User: What surface does this minibinder cover on its target, a VRR-NUC domain-containing protein from the Terrabacteria group?

Target sequence: MKLISWCDQNTDLYPDLALIFAIPSGENRHVLNAIRLKAQGVRPGVPDLCLPVPSGPYHGLYIELKALGGRASKDQSAWIRRLSAAGYRAAVCKGWRAARDVILEYLAASQEQEQPGETEQV

Starting binder: SPRTPEELLKEIDRLIKRIIRAALLIEVYSRFLSDAVGAGDNAKKAKYTAKIIKNAEKIQRLAKRLIRALKELA

Folding the sequences together gives this model.
């Protein structure tokens, strides 16, 4: 997918993008043993991506990637609610460009120079 | 106290990256603004207009600092 490639190509501007990672799904055609995956901690409905970087009031960002016509499943919606209640930002993004925009907006709070009233004297 | 050329080059690099990041945010907020206009959402329209202005003003300040650092290096 284009999102991870974009993140890798832009770590000079946003060093924290190096921390984004994909969360394995329980849907795998060649892995026939759902019990083994569950024992390894793979869980249905967990968002596709995590950026474990605090920003503003949030402890981190989770992203569920969907095609433009896609909708979150019942399990995905439950995870989004629970992550939000735990202090994370969790977003459903339709397409990689929407996810890019959310990541950039999310990182804005941690990237900002902070204080107004900074003197311009040199 | 004058800065060394190495210190100036690091500051110049930092300023350029901050300008680029601010410009990328303007692009993001421009898409959110376009969506808000298309939806007739006046609250989001005002919100994203303000965010674009804030970042444009930030670029102005950073550009002034960049020019000063470049003049000192020369």
């Amino acid at each position: 997918m284009k999102l991870i490639s974009w993140c890798d190509q832009n770590t000079d501007l946003y060093p924290d993008l190096a921390l984004i990672f994909a969360i394995p799904s329980g849907e795998n055609r060649h892995v026939l043993n759902a019990i083994r995956l569950k024992a390894q901690g793979v869980r249905p409905g967990v968002p596709d991506l995590c950026l474990p970087v605090p920003s503003g009031p949030y402890h981190g960002l989770y992203i569920e990637l969907k095609a433009l016509g896609g909708r979150a499943s019942k399990d995905q919606s439950a995870w989004i609610r629970r992550l939000s209640a735990a202090g994370y930002r969790a977003a459903v993004c339709k397409g990689w460009r929407a996810a890019r925009d959310v990541i950039l907006e999310y990182l804005a709070a941690s990237q900002e120079q902070e204080q107004p009233g900074e003197t311009e004297q040199v | 106290s004058p800065r060394t050329p190495e210190e100036l080059l690091k500051e110049i690099d930092r300023l350029i990256k901050r300008i680029i990041r601010a410009a990328l945010l303007i692009e993001v907020y421009s898409r959110f603004l376009s969506d808000a206009v298309g939806a007739g959402d006046n609250a989001k329209k005002a919100k994203y207009t303000a965010k674009i202005i804030k970042n444009a003003e930030k670029i102005q300040r950073l550009a002034k600092r960049l020019i000063r650092a470049l003049k000192e290096l020369a």

Expert: The binder's first helix lies across target L13 and Y14 and the helical stretch from R100 to A108, a surface that mixes nonpolar side chains with charges such as D101 and E105. Every structure and binding effect here is computed, with nothing measured.

User: What do K10A, E11L and L24D do to the starting binder?

Expert: Together they are predicted to improve binding, and this variant becomes the parent, the best design so far. Binder L24 packs against target Y14, whereas D24 hydrogen-bonds to it. Positions 10 and 11 make no steady contact before or after. The new bond is a plausible cause, though no replacement is tested alone.

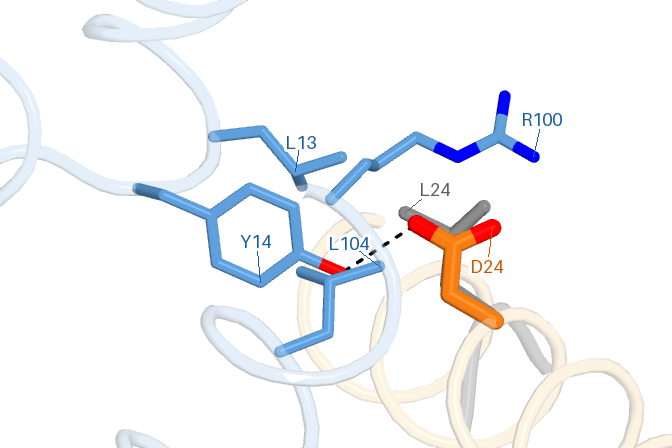
L24D near target Y14, with the old side chain gray, the new one orange and target residues blue. Only one of the repeated predictions is pictured each time, with dashes for its possible hydrogen bonds; the text counts only contacts that most of the models share.

User: What about P5K, L8I and V28T?

Expert: The predicted effect is strongly negative, so the parent stays. Positions 5 and 8 remain away from the target. Binder V28 rests against target D101 and L104, while T28 hydrogen-bonds to D101 and loses L104. Although binder L25 picks up L104, a polar group may fit poorly at position 28.

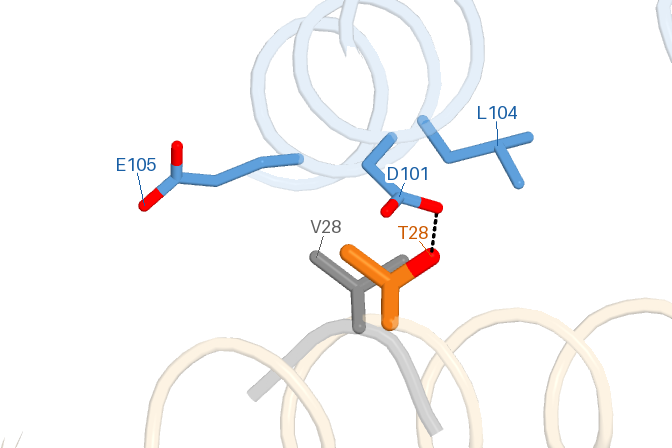
V28T beside target D101, L104 and E105.

User: And F32D with K58E and R61Q?

Expert: They are predicted to impair binding severely and are dropped. No reliable binding arrangement emerges. In the parent, F32 lies against target D101 and E105, so aspartate would bring a negative charge to two acids. Repulsion is plausible, but the second-helix replacements may contribute.

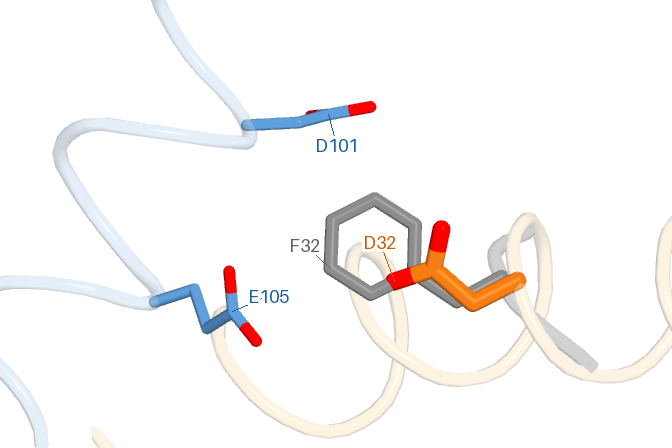
F32D overlaid on the parent's pose, with target D101 and E105.

User: How do F32L and L62K fare?

Expert: Their predicted effect is negative, and neither is kept. Binder K62 gains a salt bridge to target E114, but L32 loses the phenyl ring's contacts with D101 and E105. Leucine may be too small to span that patch.

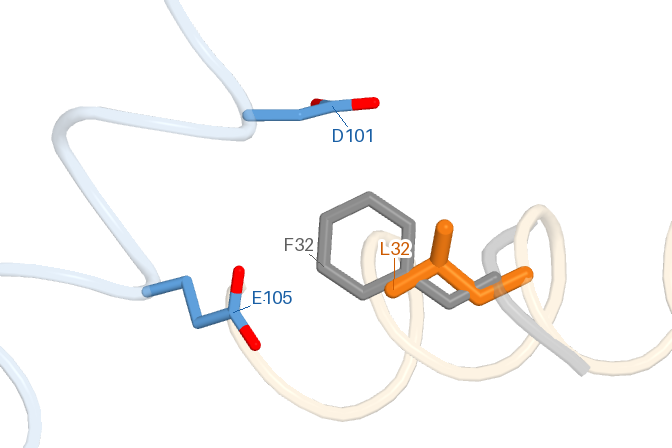
F32L next to target D101 and E105.

User: What happens with F32W alone?

Expert: It is predicted to improve binding and joins the parent. Tryptophan keeps target D101 and E105 and also reaches V102. The binder shifts, its Y29 packing against and hydrogen-bonding to E105, and its R18 pairing with target E114. The gain belongs to this replacement, probably through both the broader ring and the adjusted fit.

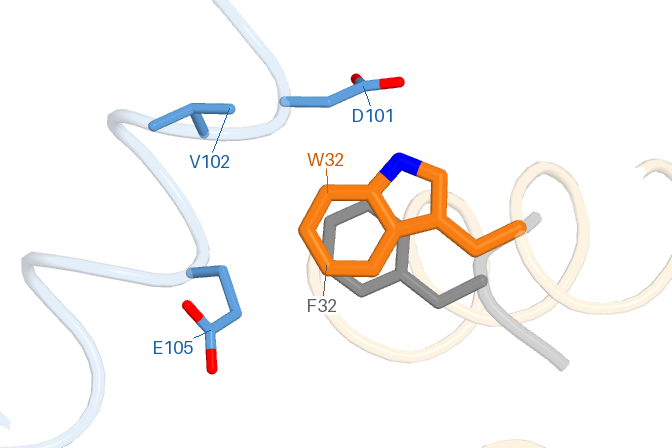
F32W with target D101, V102 and E105.

User: How about K17L, V28Q and W32H?

Expert: The predicted effect is heavily negative, leaving the parent unchanged. The variant finds no dependable pose. All three positions touch the target in the parent: K17 at L13, V28 at D101 and L104, and W32 at D101, V102 and E105. Lost nonpolar packing could explain it, but the blame cannot be divided.

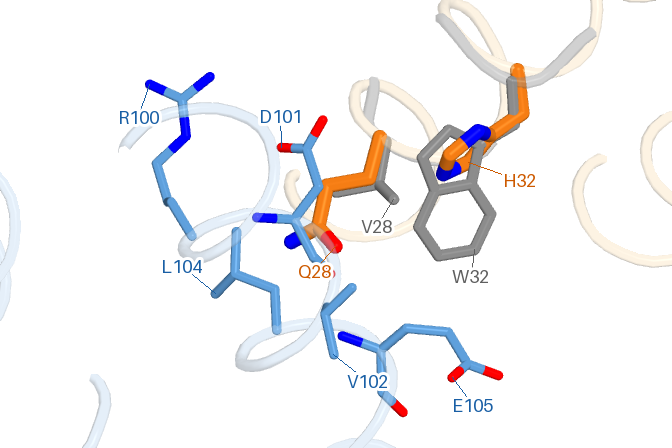
W32H and V28Q overlaid on the parent's pose, with target D101, V102, L104 and E105.

User: What does R68E do?

Expert: The predicted effect is about neutral, and it is not adopted. Binder R68 pairs with target E120 and touches V122, while glutamate does neither. The binder shifts and also loses its R18 bridge to target E114, suggesting that these links to the target's tail are dispensable.

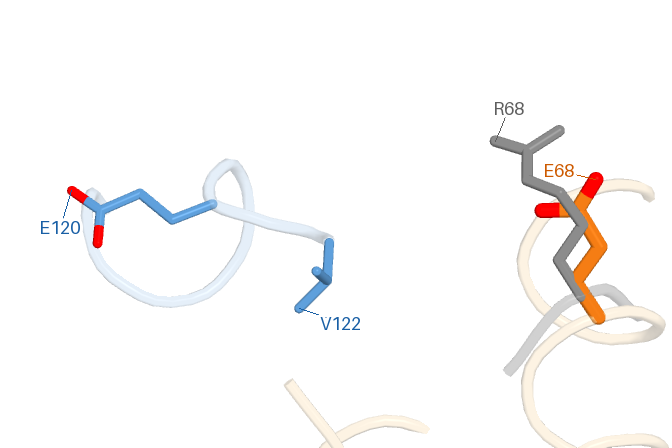
R68E near target E120 and V122.

User: And V28A with R65K?

Expert: This pair is predicted to impair binding greatly and is set aside. Binder K65 hydrogen-bonds to target T119, which arginine only grazes. A28 keeps target D101 but, like threonine, loses L104. Binder D24 and L25 now touch L104, while several contacts disappear, including Y29's hydrogen bond to target E105. Valine's nonpolar bulk probably helps seat the helix.

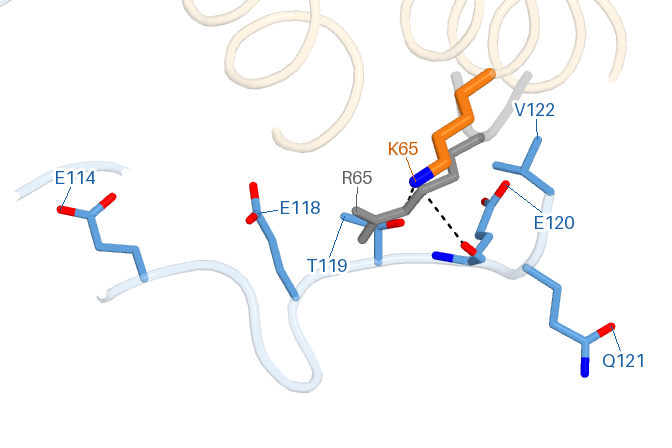
R65K beside target E118, T119 and E120.

User: What comes of R31Y?

Expert: Its predicted effect is sharply negative, so arginine stays. Binder R31 forms a salt bridge with target D101, despite the like charge of nearby R100. With tyrosine, no convincing pose is found. Losing the charge pair, fitting in a rigid ring, or both may be responsible.

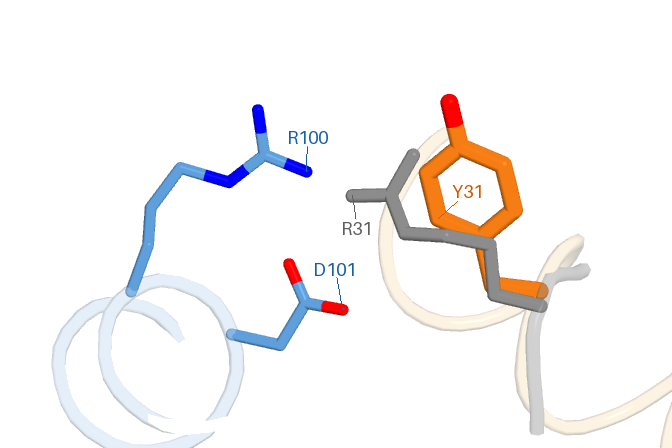
R31Y with target R100 and D101.

User: What about R14K and R31T?

Expert: They are predicted to impair binding and are not carried forward. Binder K14 loses arginine's salt bridge to target E118, T31 only brushes target D101, and the pose shifts. This fits a need for a long, positive side chain at 31, although both replacements remove a bridge.

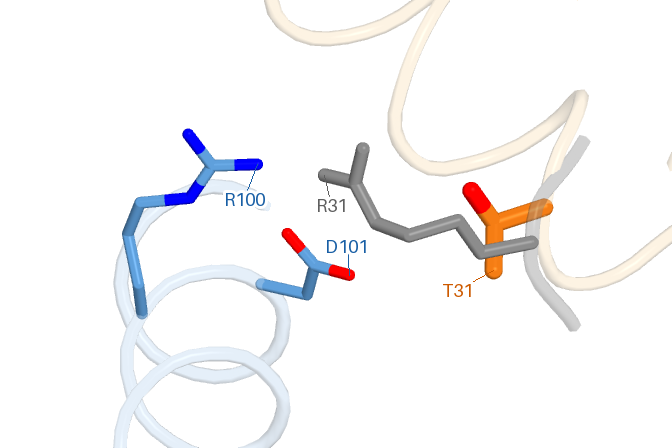
R31T near target R100 and D101.

User: How do Y29K, W32Y and K58R turn out?

Expert: The predicted effect is negative by a wide margin, and the parent stands. Binder K29 trades ring packing and a hydrogen bond for a salt bridge to target E105. Y32 hydrogen-bonds to E105 and keeps D101 but loses V102. In a shifted pose, binder R58 and K51 pair with target E114 and E112. These polar links apparently cannot replace the aromatic packing.

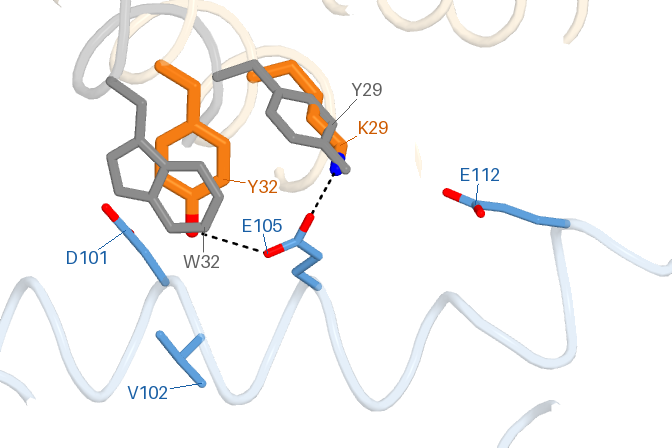
W32Y and Y29K with target D101, V102 and E105.

User: And L11M with R14K?

Expert: Predicted binding is essentially unchanged, so the parent is retained. In it, binder L11 and R14 both touch target E118, and neither replacement does. The binder's R18 bridge to target E114 also goes. This tolerance points to R31T as the likelier cause of the earlier loss alongside R14K.

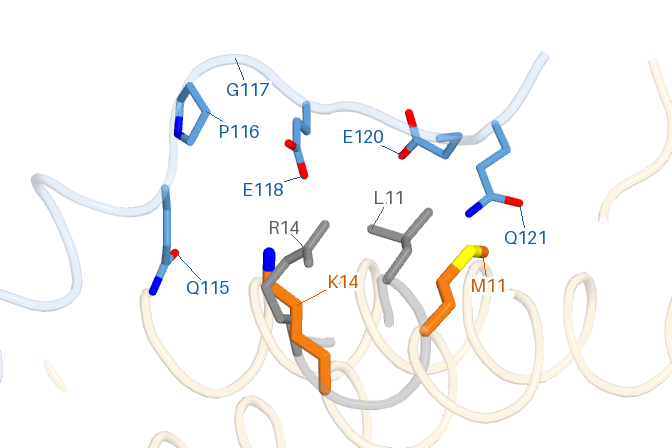
R14K and L11M near target Q115 through E118.

User: What do P5K and K58R do together?

Expert: Their predicted effect is roughly neutral, and neither is taken up. Position 5 stays out of contact, while position 58 goes from skimming target E112 to skimming Q111. This suggests that the earlier large losses involving them arise from the accompanying replacements.

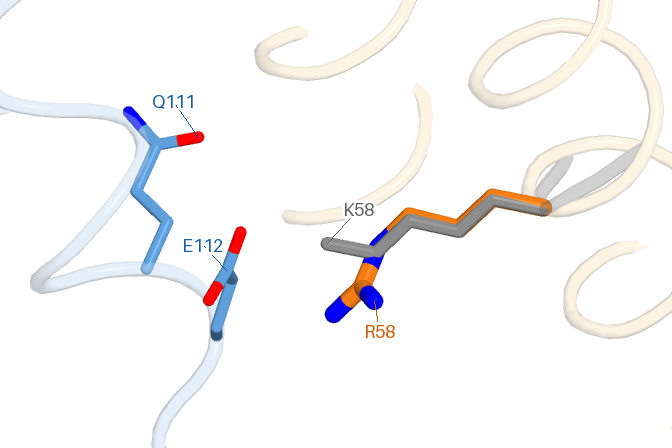
K58R beside target Q111 and E112.

User: What about E27G and K51E?

Expert: The predicted effect is positive, and both enter the parent. Binder E27 pairs with target R100 in the starting design, but in the parent being edited it has no steady contact. Nor does K51, or either new residue, so the contacts do not explain the gain.

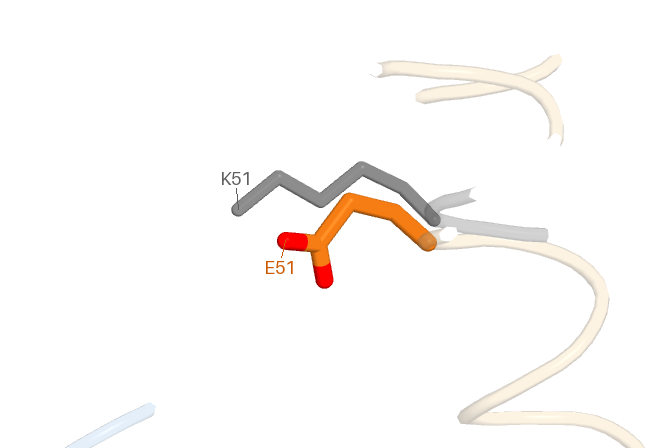
K51E, with no target residue close enough to be drawn.

User: And R61K?

Expert: It leaves predicted binding about the same and is not kept. Neither side chain steadily touches the target, and the positive charge is preserved. Binder R18 gains a salt bridge to target E118, with no evident benefit.

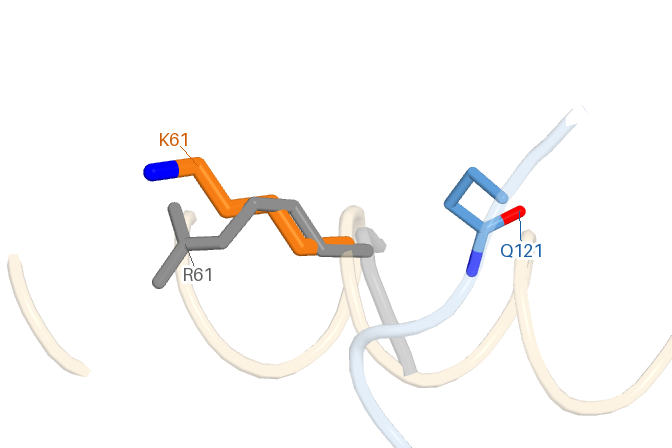
R61K near target Q121.

User: What happens with L11M, L25E and Y29L?

Expert: They are predicted to impair binding drastically and are discarded. No credible pose remains. In the parent, L25 packs against target E105 and A108, so glutamate would put a charge beside an acid and a methyl group. L29 cannot supply tyrosine's hydrogen bond to E105. Since L11M is tolerated elsewhere, these two are the likelier causes.

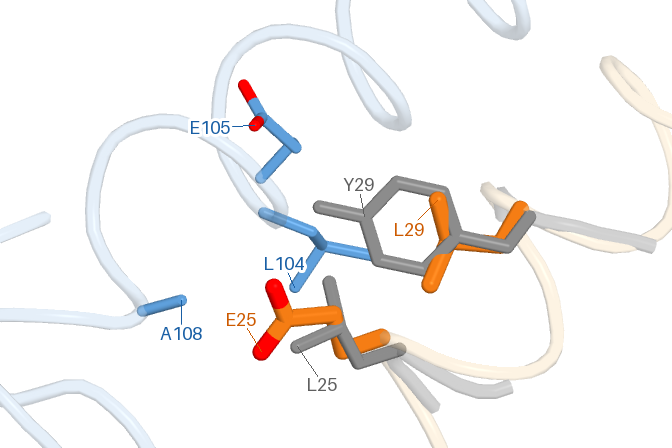
L25E and Y29L overlaid on the parent's pose, with target L104, E105 and A108.

User: Which design is best overall?

Expert: The one carrying K10A, E11L, L24D, E27G, F32W and K51E. Its modelled interface is confident, and its predicted binding is far better than the starting binder's.

Final binder: SPRTPEELLALIDRLIKRIIRAADLIGVYSRWLSDAVGAGDNAKKAKYTAEIIKNAEKIQRLAKRLIRALKELA

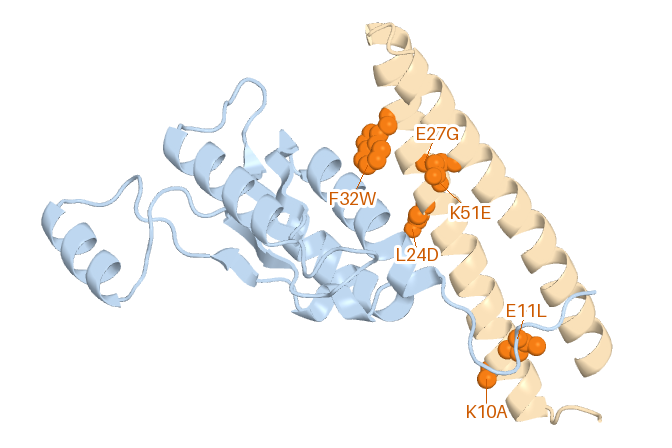
The whole final complex, with the target pale blue, the binder pale orange and side chains that differ from the start as orange spheres.

User: So what does this target want from a binder?

Expert: The predictions favor an interface carried by the first helix. The clearest preferences, each tested alone, are tryptophan at 32, covering target D101, V102 and E105, and arginine at 31, pairing with D101. Combined replacements also support valine at 28 against target L104, leucine at 25 against A108, tyrosine at 29 against E105, and aspartate at 24 bonding to Y14. Binder K17, I20 and R21 cover target L13, though their individual importance is untested.

The predictions argue against smaller or more polar side chains at 28 and 32, an acid at 25, and giving up R31's charge or Y29's ring. Salt bridges to the target's acidic tail appear optional, and adding them does not seem to make up for lost packing at the center.